Q: The starting design is a 69-residue minibinder, and the target is a GGDEF domain-containing protein from Roseateles.
Binder, starting sequence: MNLAEKLDYHEWLEEELAIAQADEARVAATSGDDDEKRYTIRRAWRLEQMILDIEFEIDDSIADIIRSL
Target: MQAELAALRAQTAAARAELAHVLADLAEAQRQLSGHHLHQLLEANEQLVVDAMRSRDMAESTALLVAELTRSSELDALTSLPNRLLLLDRFSQSLTQARRNDGRLALLFMDLDSFKQINDKHGHTVGDEVLRAVSRCLVGCVRQIDTVCRLGGDEFIVLLPEIADAANPGLVAQKLMDALSQIADAGGKPVRVAASIGIAVYPDDADNVEQLVDCADQAMYRSKRAGGGCYSFFALHQTGPEHG
How does the binder sit on the target at the outset?

A: Not in any way that can be relied on. It is built around two helices, helix 1 and helix 2, but the model does not settle on a trustworthy placement against the target, so no starting contact can be quoted. Every effect described here rests on an interface score computed by a structure prediction model, and the structures are predicted too; nothing is measured at the bench. GGDEF domains are best known for making the bacterial signal cyclic di-GMP.

Q: Take Arg42, in helix 2 of the binder. What does R42Q do?

A: The R42Q variant is a poorer predicted binder than the starting design, which remains the incumbent. Glutamine is polar but uncharged, so the loss of a positive charge may matter. Neither version is placed reliably, however, so no contact can confirm that.

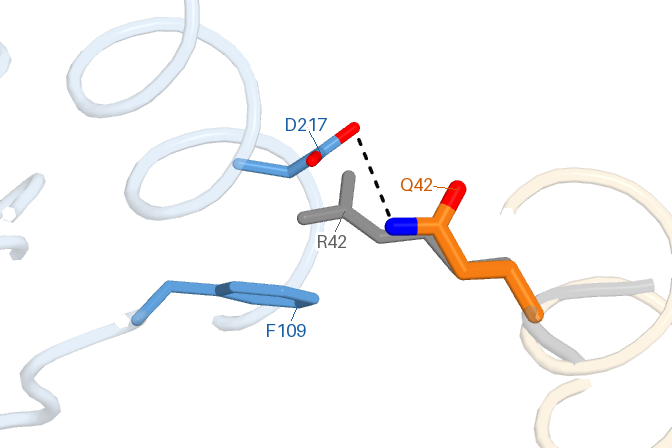
R42Q, with the old binder laid onto the new pose: old side chain gray, new one orange, and target residues Phe109 and Asp217 blue. In every panel, a dashed line is a polar contact in that particular model; the text counts only contacts that most of the models share.

Q: And Q49D, also in helix 2?

A: This too is a poorer predicted binder, and the incumbent stays. The substitution swaps a neutral polar side chain for a negatively charged one, and that added charge is a possible cause. With no dependable pose before or after, it can't be traced to a particular neighbor.

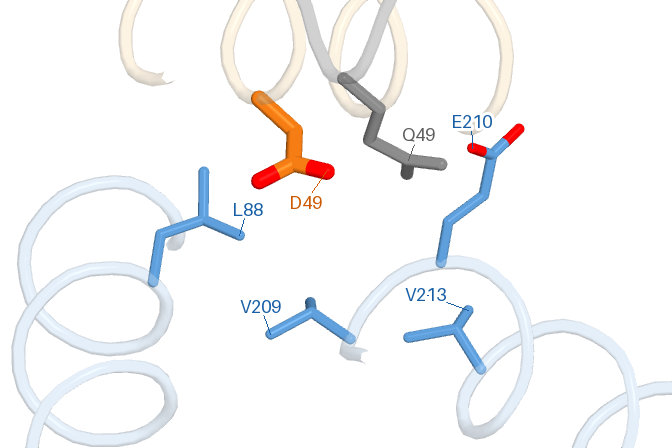
Q49D, shown with target residues Leu88, Val209, Glu210 and Val213.

Q: What about I41Y, which puts a large aromatic side chain in place of isoleucine in helix 2?

A: Again the variant is a poorer predicted binder and is set aside. Tyrosine is bulkier than isoleucine and carries a hydroxyl, but position 41 has no reliable contacts in either model, so the structures leave the drop unexplained.

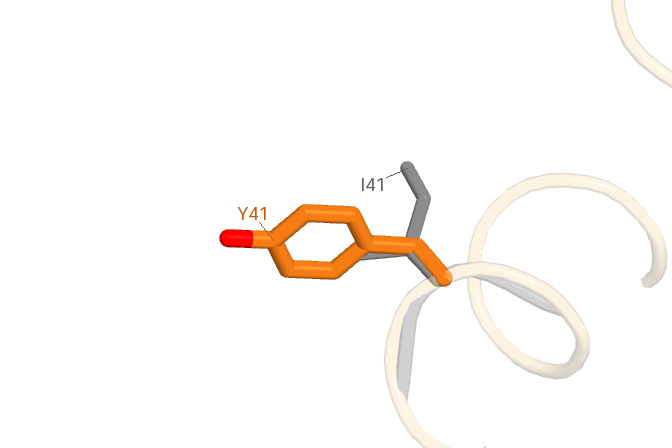
I41Y, with the old binder laid onto the new pose and no target residue close enough to be drawn.

Q: Now helix 1. Does Q21L, polar to greasy, change anything?

A: Yes, Q21L is a better predicted binder and becomes the incumbent. Gln21 had no trustworthy placement; Leu21 has one, though it only grazes the target's Arg84. So light a touch is a thin explanation for the gain, and the cause stays open.

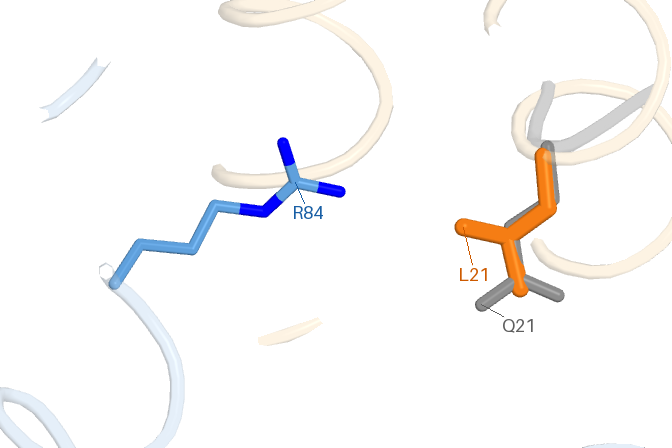
Q21L, with the old binder laid onto the new pose, beside target residue Arg84.

Q: With Leu21 in place, what happens with E55I in helix 2?

A: E55I is a far poorer predicted binder, so Glu55 is kept. In the incumbent, Glu55 forms a salt bridge with the target's Arg16. Isoleucine has no charge to offer that arginine, which probably contributes to the drop. The variant also loses its dependable pose, so there are no new contacts to compare.

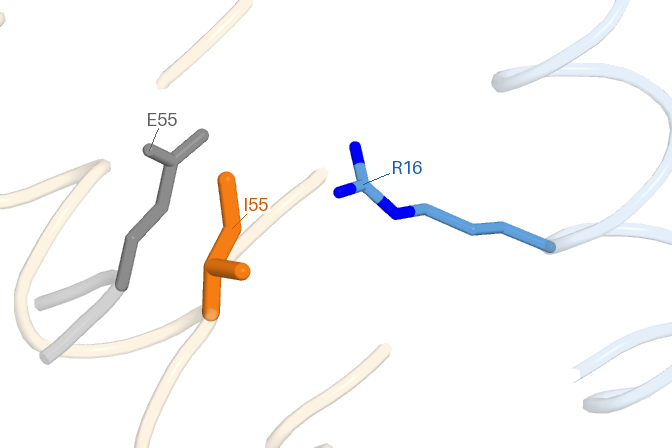
E55I, shown with target residue Arg16.

Q: Trp45 is the largest side chain in helix 2. What does the smaller aromatic do in W45F?

A: W45F is a far better predicted binder and takes over as the incumbent. Trp45 packs against the target's Arg84, Leu88, Phe109, Leu151, Ile157 and Val213. Phe45 keeps Arg84, Leu88, Leu151 and Ile157 but gives up the other two. Elsewhere, the binder's Phe56 gains packing on the target's Ser92 and Leu95. A plausible reading is that a smaller ring fits this surface with less crowding while staying aromatic and greasy.

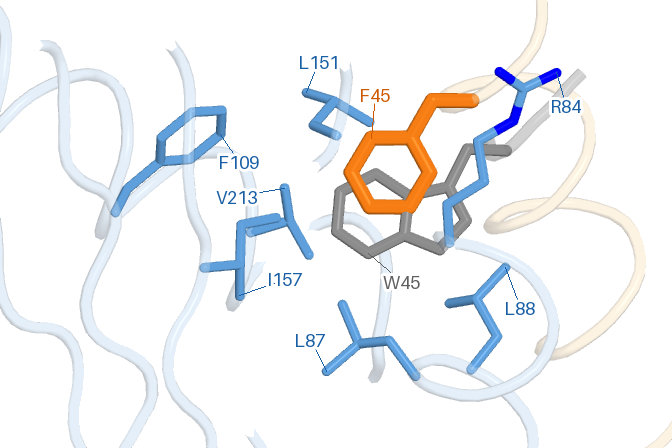
W45F, shown with target residues Arg84, Leu87, Leu88, Phe109, Leu151, Ile157 and Val213.

Q: Back in helix 1, what does H10K do?

A: It makes a far poorer predicted binder, and His10 stays. His10 has no lasting contact with the target, and the lysine variant has no reliable pose. The contacts therefore give no reason for so large a loss.

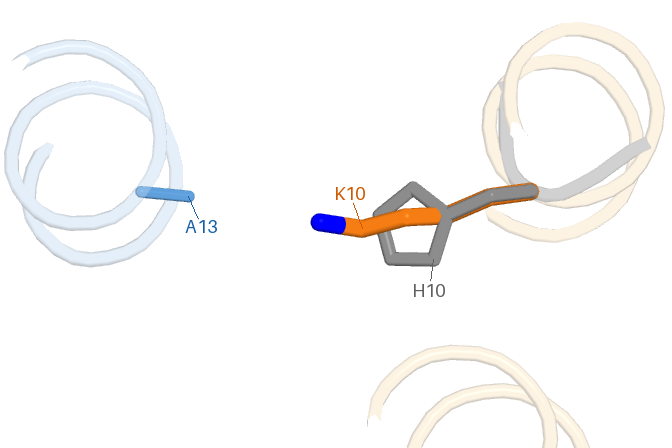
H10K, with the variant laid onto the earlier design's pose, near target residue Ala13.

Q: Position 21 again: does L21N, which restores a polar side chain, matter?

A: Hardly. L21N is about as good a predicted binder as the incumbent, which is kept. Both Leu21 and Asn21 just brush the target's Arg84. That similar touch fits the level result, and suggests that greasiness at this position is not essential.

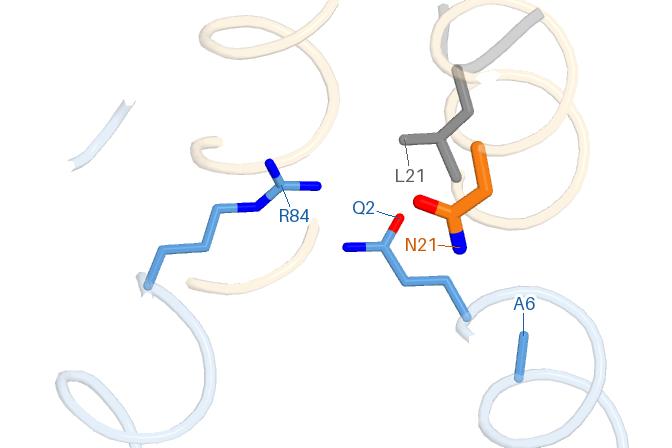
L21N, shown with target residues Gln2, Ala6 and Arg84.

Q: R46K keeps a positive charge in helix 2. How does it fare?

A: It is a far poorer predicted binder, and Arg46 stays. Arg46 forms a salt bridge with the target's Glu210; Lys46 still packs against that residue, but the salt bridge is gone. The whole pose also shifts, and the binder's Leu52 loses its packing on the target's Val209. Since the charge is preserved, charge alone can't account for the drop; the shift may be part of it.

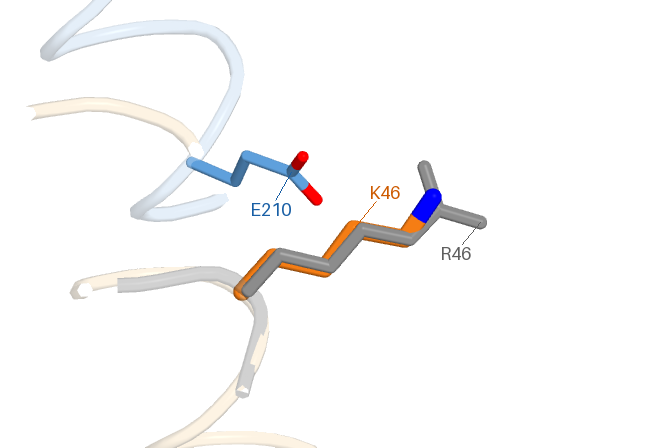
R46K, with the old binder laid onto the new pose, beside target residue Glu210.

Q: E24R reverses a charge in helix 1. What follows?

A: A far poorer predicted binder, so the incumbent holds. Glu24 forms a salt bridge with the target's Arg84. An arginine there would set positive against positive, a likely reason for the loss, and the variant no longer has a dependable pose.

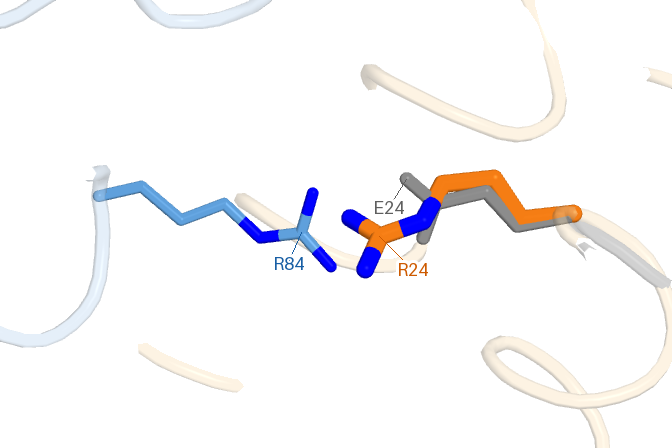
E24R, with the variant laid onto the earlier design's pose, beside target residue Arg84.

Q: Position 49 now has readable contacts. What about Q49L?

A: Q49L is a better predicted binder and becomes the incumbent. Gln49 packs against the target's Val209, Glu210 and Val213; Leu49 keeps all three and adds Leu88 and Phe91. A greasy side chain probably suits these mostly nonpolar neighbors better. Around it, the binder's Phe45 gains packing on the target's Leu87, Arg46 on Glu210 and Glu48 on Leu88, while the binder's Arg38 loses a salt bridge with the target's Asp111.

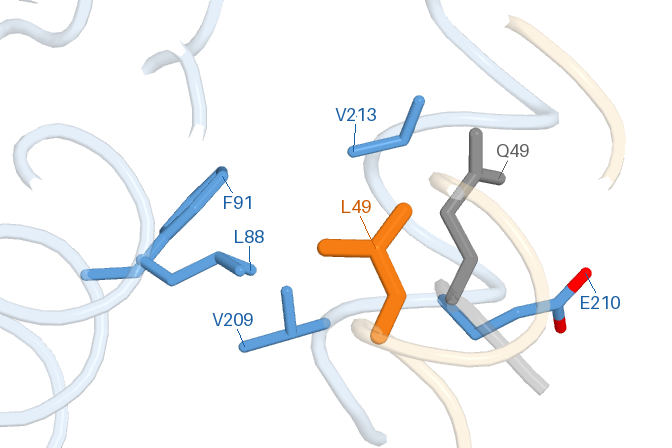
Q49L, shown with target residues Leu88, Phe91, Val209, Glu210 and Val213.

Q: Does R46K behave the same way with Leu49 present?

A: No, here the variant is roughly level with the incumbent as a predicted binder, and Arg46 is kept. Arg46 both packs on the target's Glu210 and forms a salt bridge with it; Lys46 retains only the packing. That retained contact may be enough in this setting, but the contacts don't settle why the same substitution costs so much before Q49L.

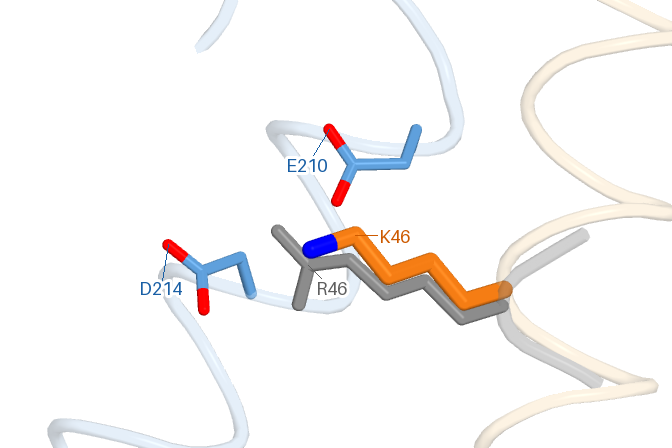
R46K in the design carrying Leu49, shown with target residues Glu210 and Asp214.

Q: What does I65M do, near the end of helix 2?

A: It leaves predicted binding about where it was, and the incumbent stays. Ile65 has no lasting target contact, whereas Met65 packs against the target's Leu23 and Ala24. Those added contacts bring no clear predicted benefit, and nothing in the model says why.

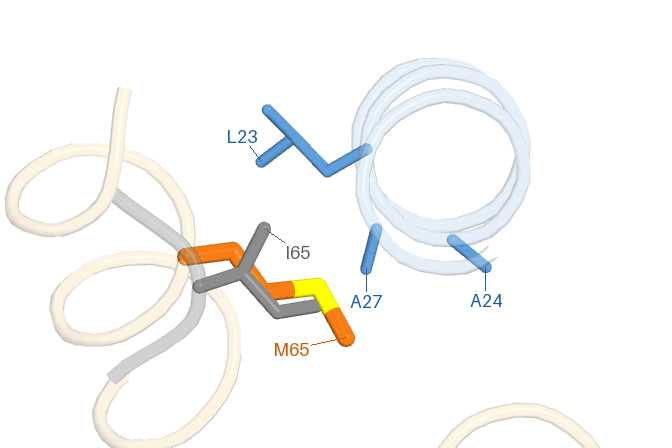
I65M, shown with target residues Leu23, Ala24 and Ala27.

Q: And I58V, a slight trim in helix 2?

A: This variant is neither a clearly better nor a clearly poorer predicted binder, and it is not carried forward. Position 58 makes no lasting contact with the target either way, which fits a small change in size having little effect. The binder's Leu7 does pick up packing on the target's Ala20.

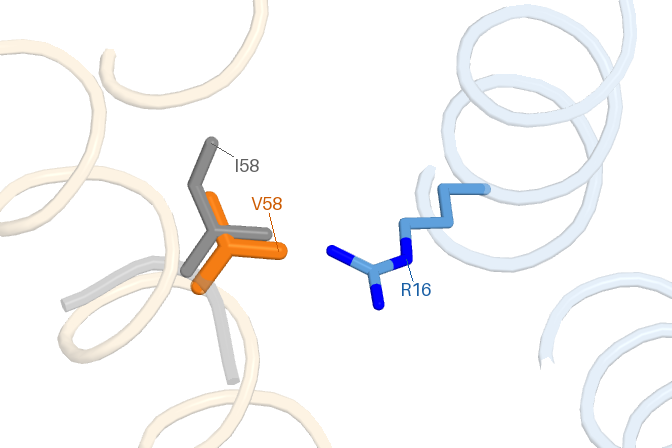
I58V, shown with target residue Arg16.

Q: Return to Arg42, this time with R42L.

A: R42L is a poorer predicted binder, and the arginine remains. Arg42 packs against the target's Phe109 and forms salt bridges with its Glu155 and Asp217. Leu42 makes only slight contact with the target's Phe109, Leu151 and Glu155. Leucine can't pair with acidic residues, which likely explains the loss. New packing by the binder's Leu7 on the target's Ala20, and by its Ile62 on Leu19, does not make up for it.

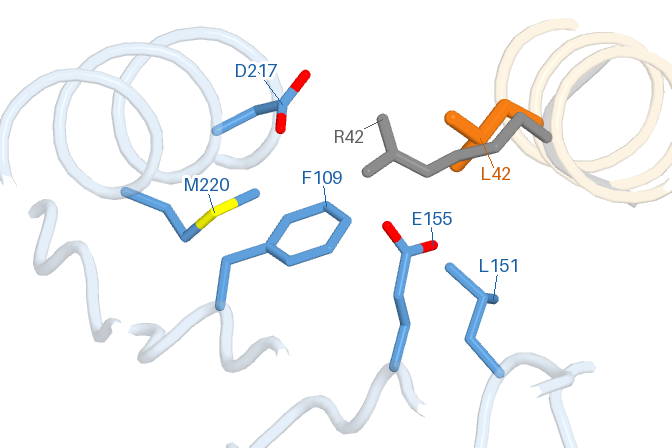
R42L, shown with target residues Phe109, Leu151, Glu155, Asp217 and Met220.

Q: Leu7 of helix 1 has come up twice. What does L7A do?

A: Very little: the variant is on a par with the incumbent as a predicted binder, and Leu7 is retained. Neither leucine nor alanine holds a lasting contact with the target here, consistent with side-chain size mattering little at this position.

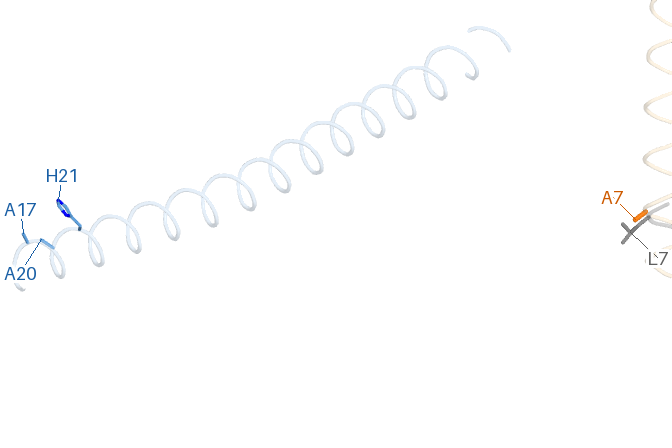
L7A, shown with target residues Ala17, Ala20 and His21.

Q: Could position 49 take an aromatic, as in L49Y?

A: The prediction is firmly against it: L49Y is a far poorer predicted binder, and Leu49 stays. Tyr49 still packs on the target's Leu88, Val209, Glu210 and Val213 but loses Phe91. The binder's Glu48 loses Leu88, and its Phe56 loses Leu95 and Thr96. New contacts appear, a salt bridge from Arg38 to the target's Asp111 and packing of Ile41 on Gly152, without rescuing the result. Tyrosine's extra bulk is a probable cause.

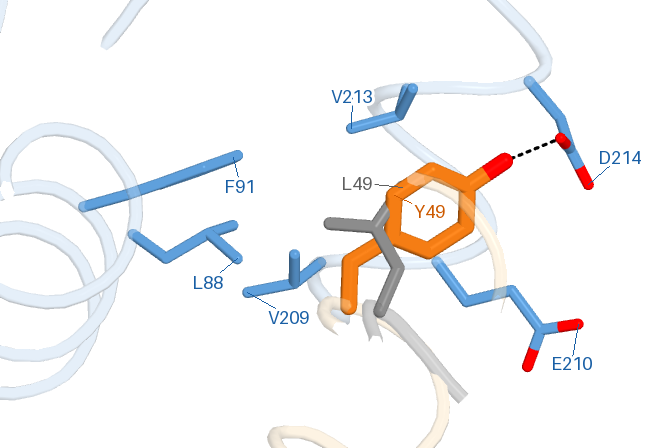
L49Y, shown with target residues Leu88, Phe91, Val209, Glu210, Val213 and Asp214.

Q: Which design stands at the end?

A: The incumbent carrying Q21L, W45F and Q49L. It is a far better predicted binder than the starting design, and its modelled interface is confident.
Final binder sequence: MNLAEKLDYHEWLEEELAIALADEARVAATSGDDDEKRYTIRRAFRLELMILDIEFEIDDSIADIIRSL

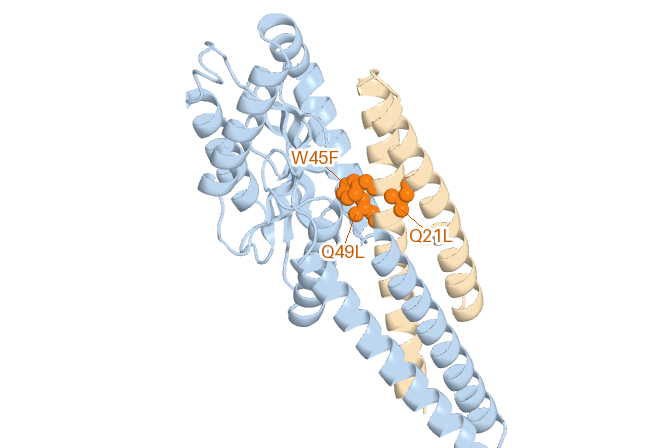
The whole final complex, with the target pale blue, the binder pale orange, and the side chains that differ from the start as orange spheres.

Q: What, then, does this target want from a binder?

A: The predictions favor a helix 2 that combines a greasy strip with well-placed charges. At position 45, phenylalanine is favored over tryptophan, packing on the target's Arg84, Leu87, Leu151 and Ile157. At 49, leucine is favored for Leu88, Phe91, Val209 and Val213; glutamine is weaker, tyrosine far weaker, and aspartate also scores poorly, though only in the unplaced starting design. Phe56, on Leu95, Thr96 and Arg99, and Leu52, on Ser92 and Val209, extend the strip but are not themselves varied.

Charges should oppose the target's. Position 42 favors arginine, facing Glu155 and Asp217; both neutral replacements are poorer. Position 24 favors glutamate, facing Arg84, and arginine there is best avoided. Glu48 also pairs with Arg84, Arg38 with Asp154 and Glu155, and Asp60 with Arg99, while Asp53 hydrogen-bonds to the backbone of Val209 and Glu210; these four are untested. Position 46 needs a positive charge near Glu210 in both versions tried, with arginine the safer choice because lysine's effect depends on the surrounding design. Replacing Glu55 is also unfavorable, though its salt bridge with Arg16 is absent from the final interface.

Positions 7, 58 and 65 tolerate the small changes tried. Position 21 prefers leucine to glutamine in the starting design, yet accepts asparagine later. His10 is best left alone, for reasons the contacts don't reveal.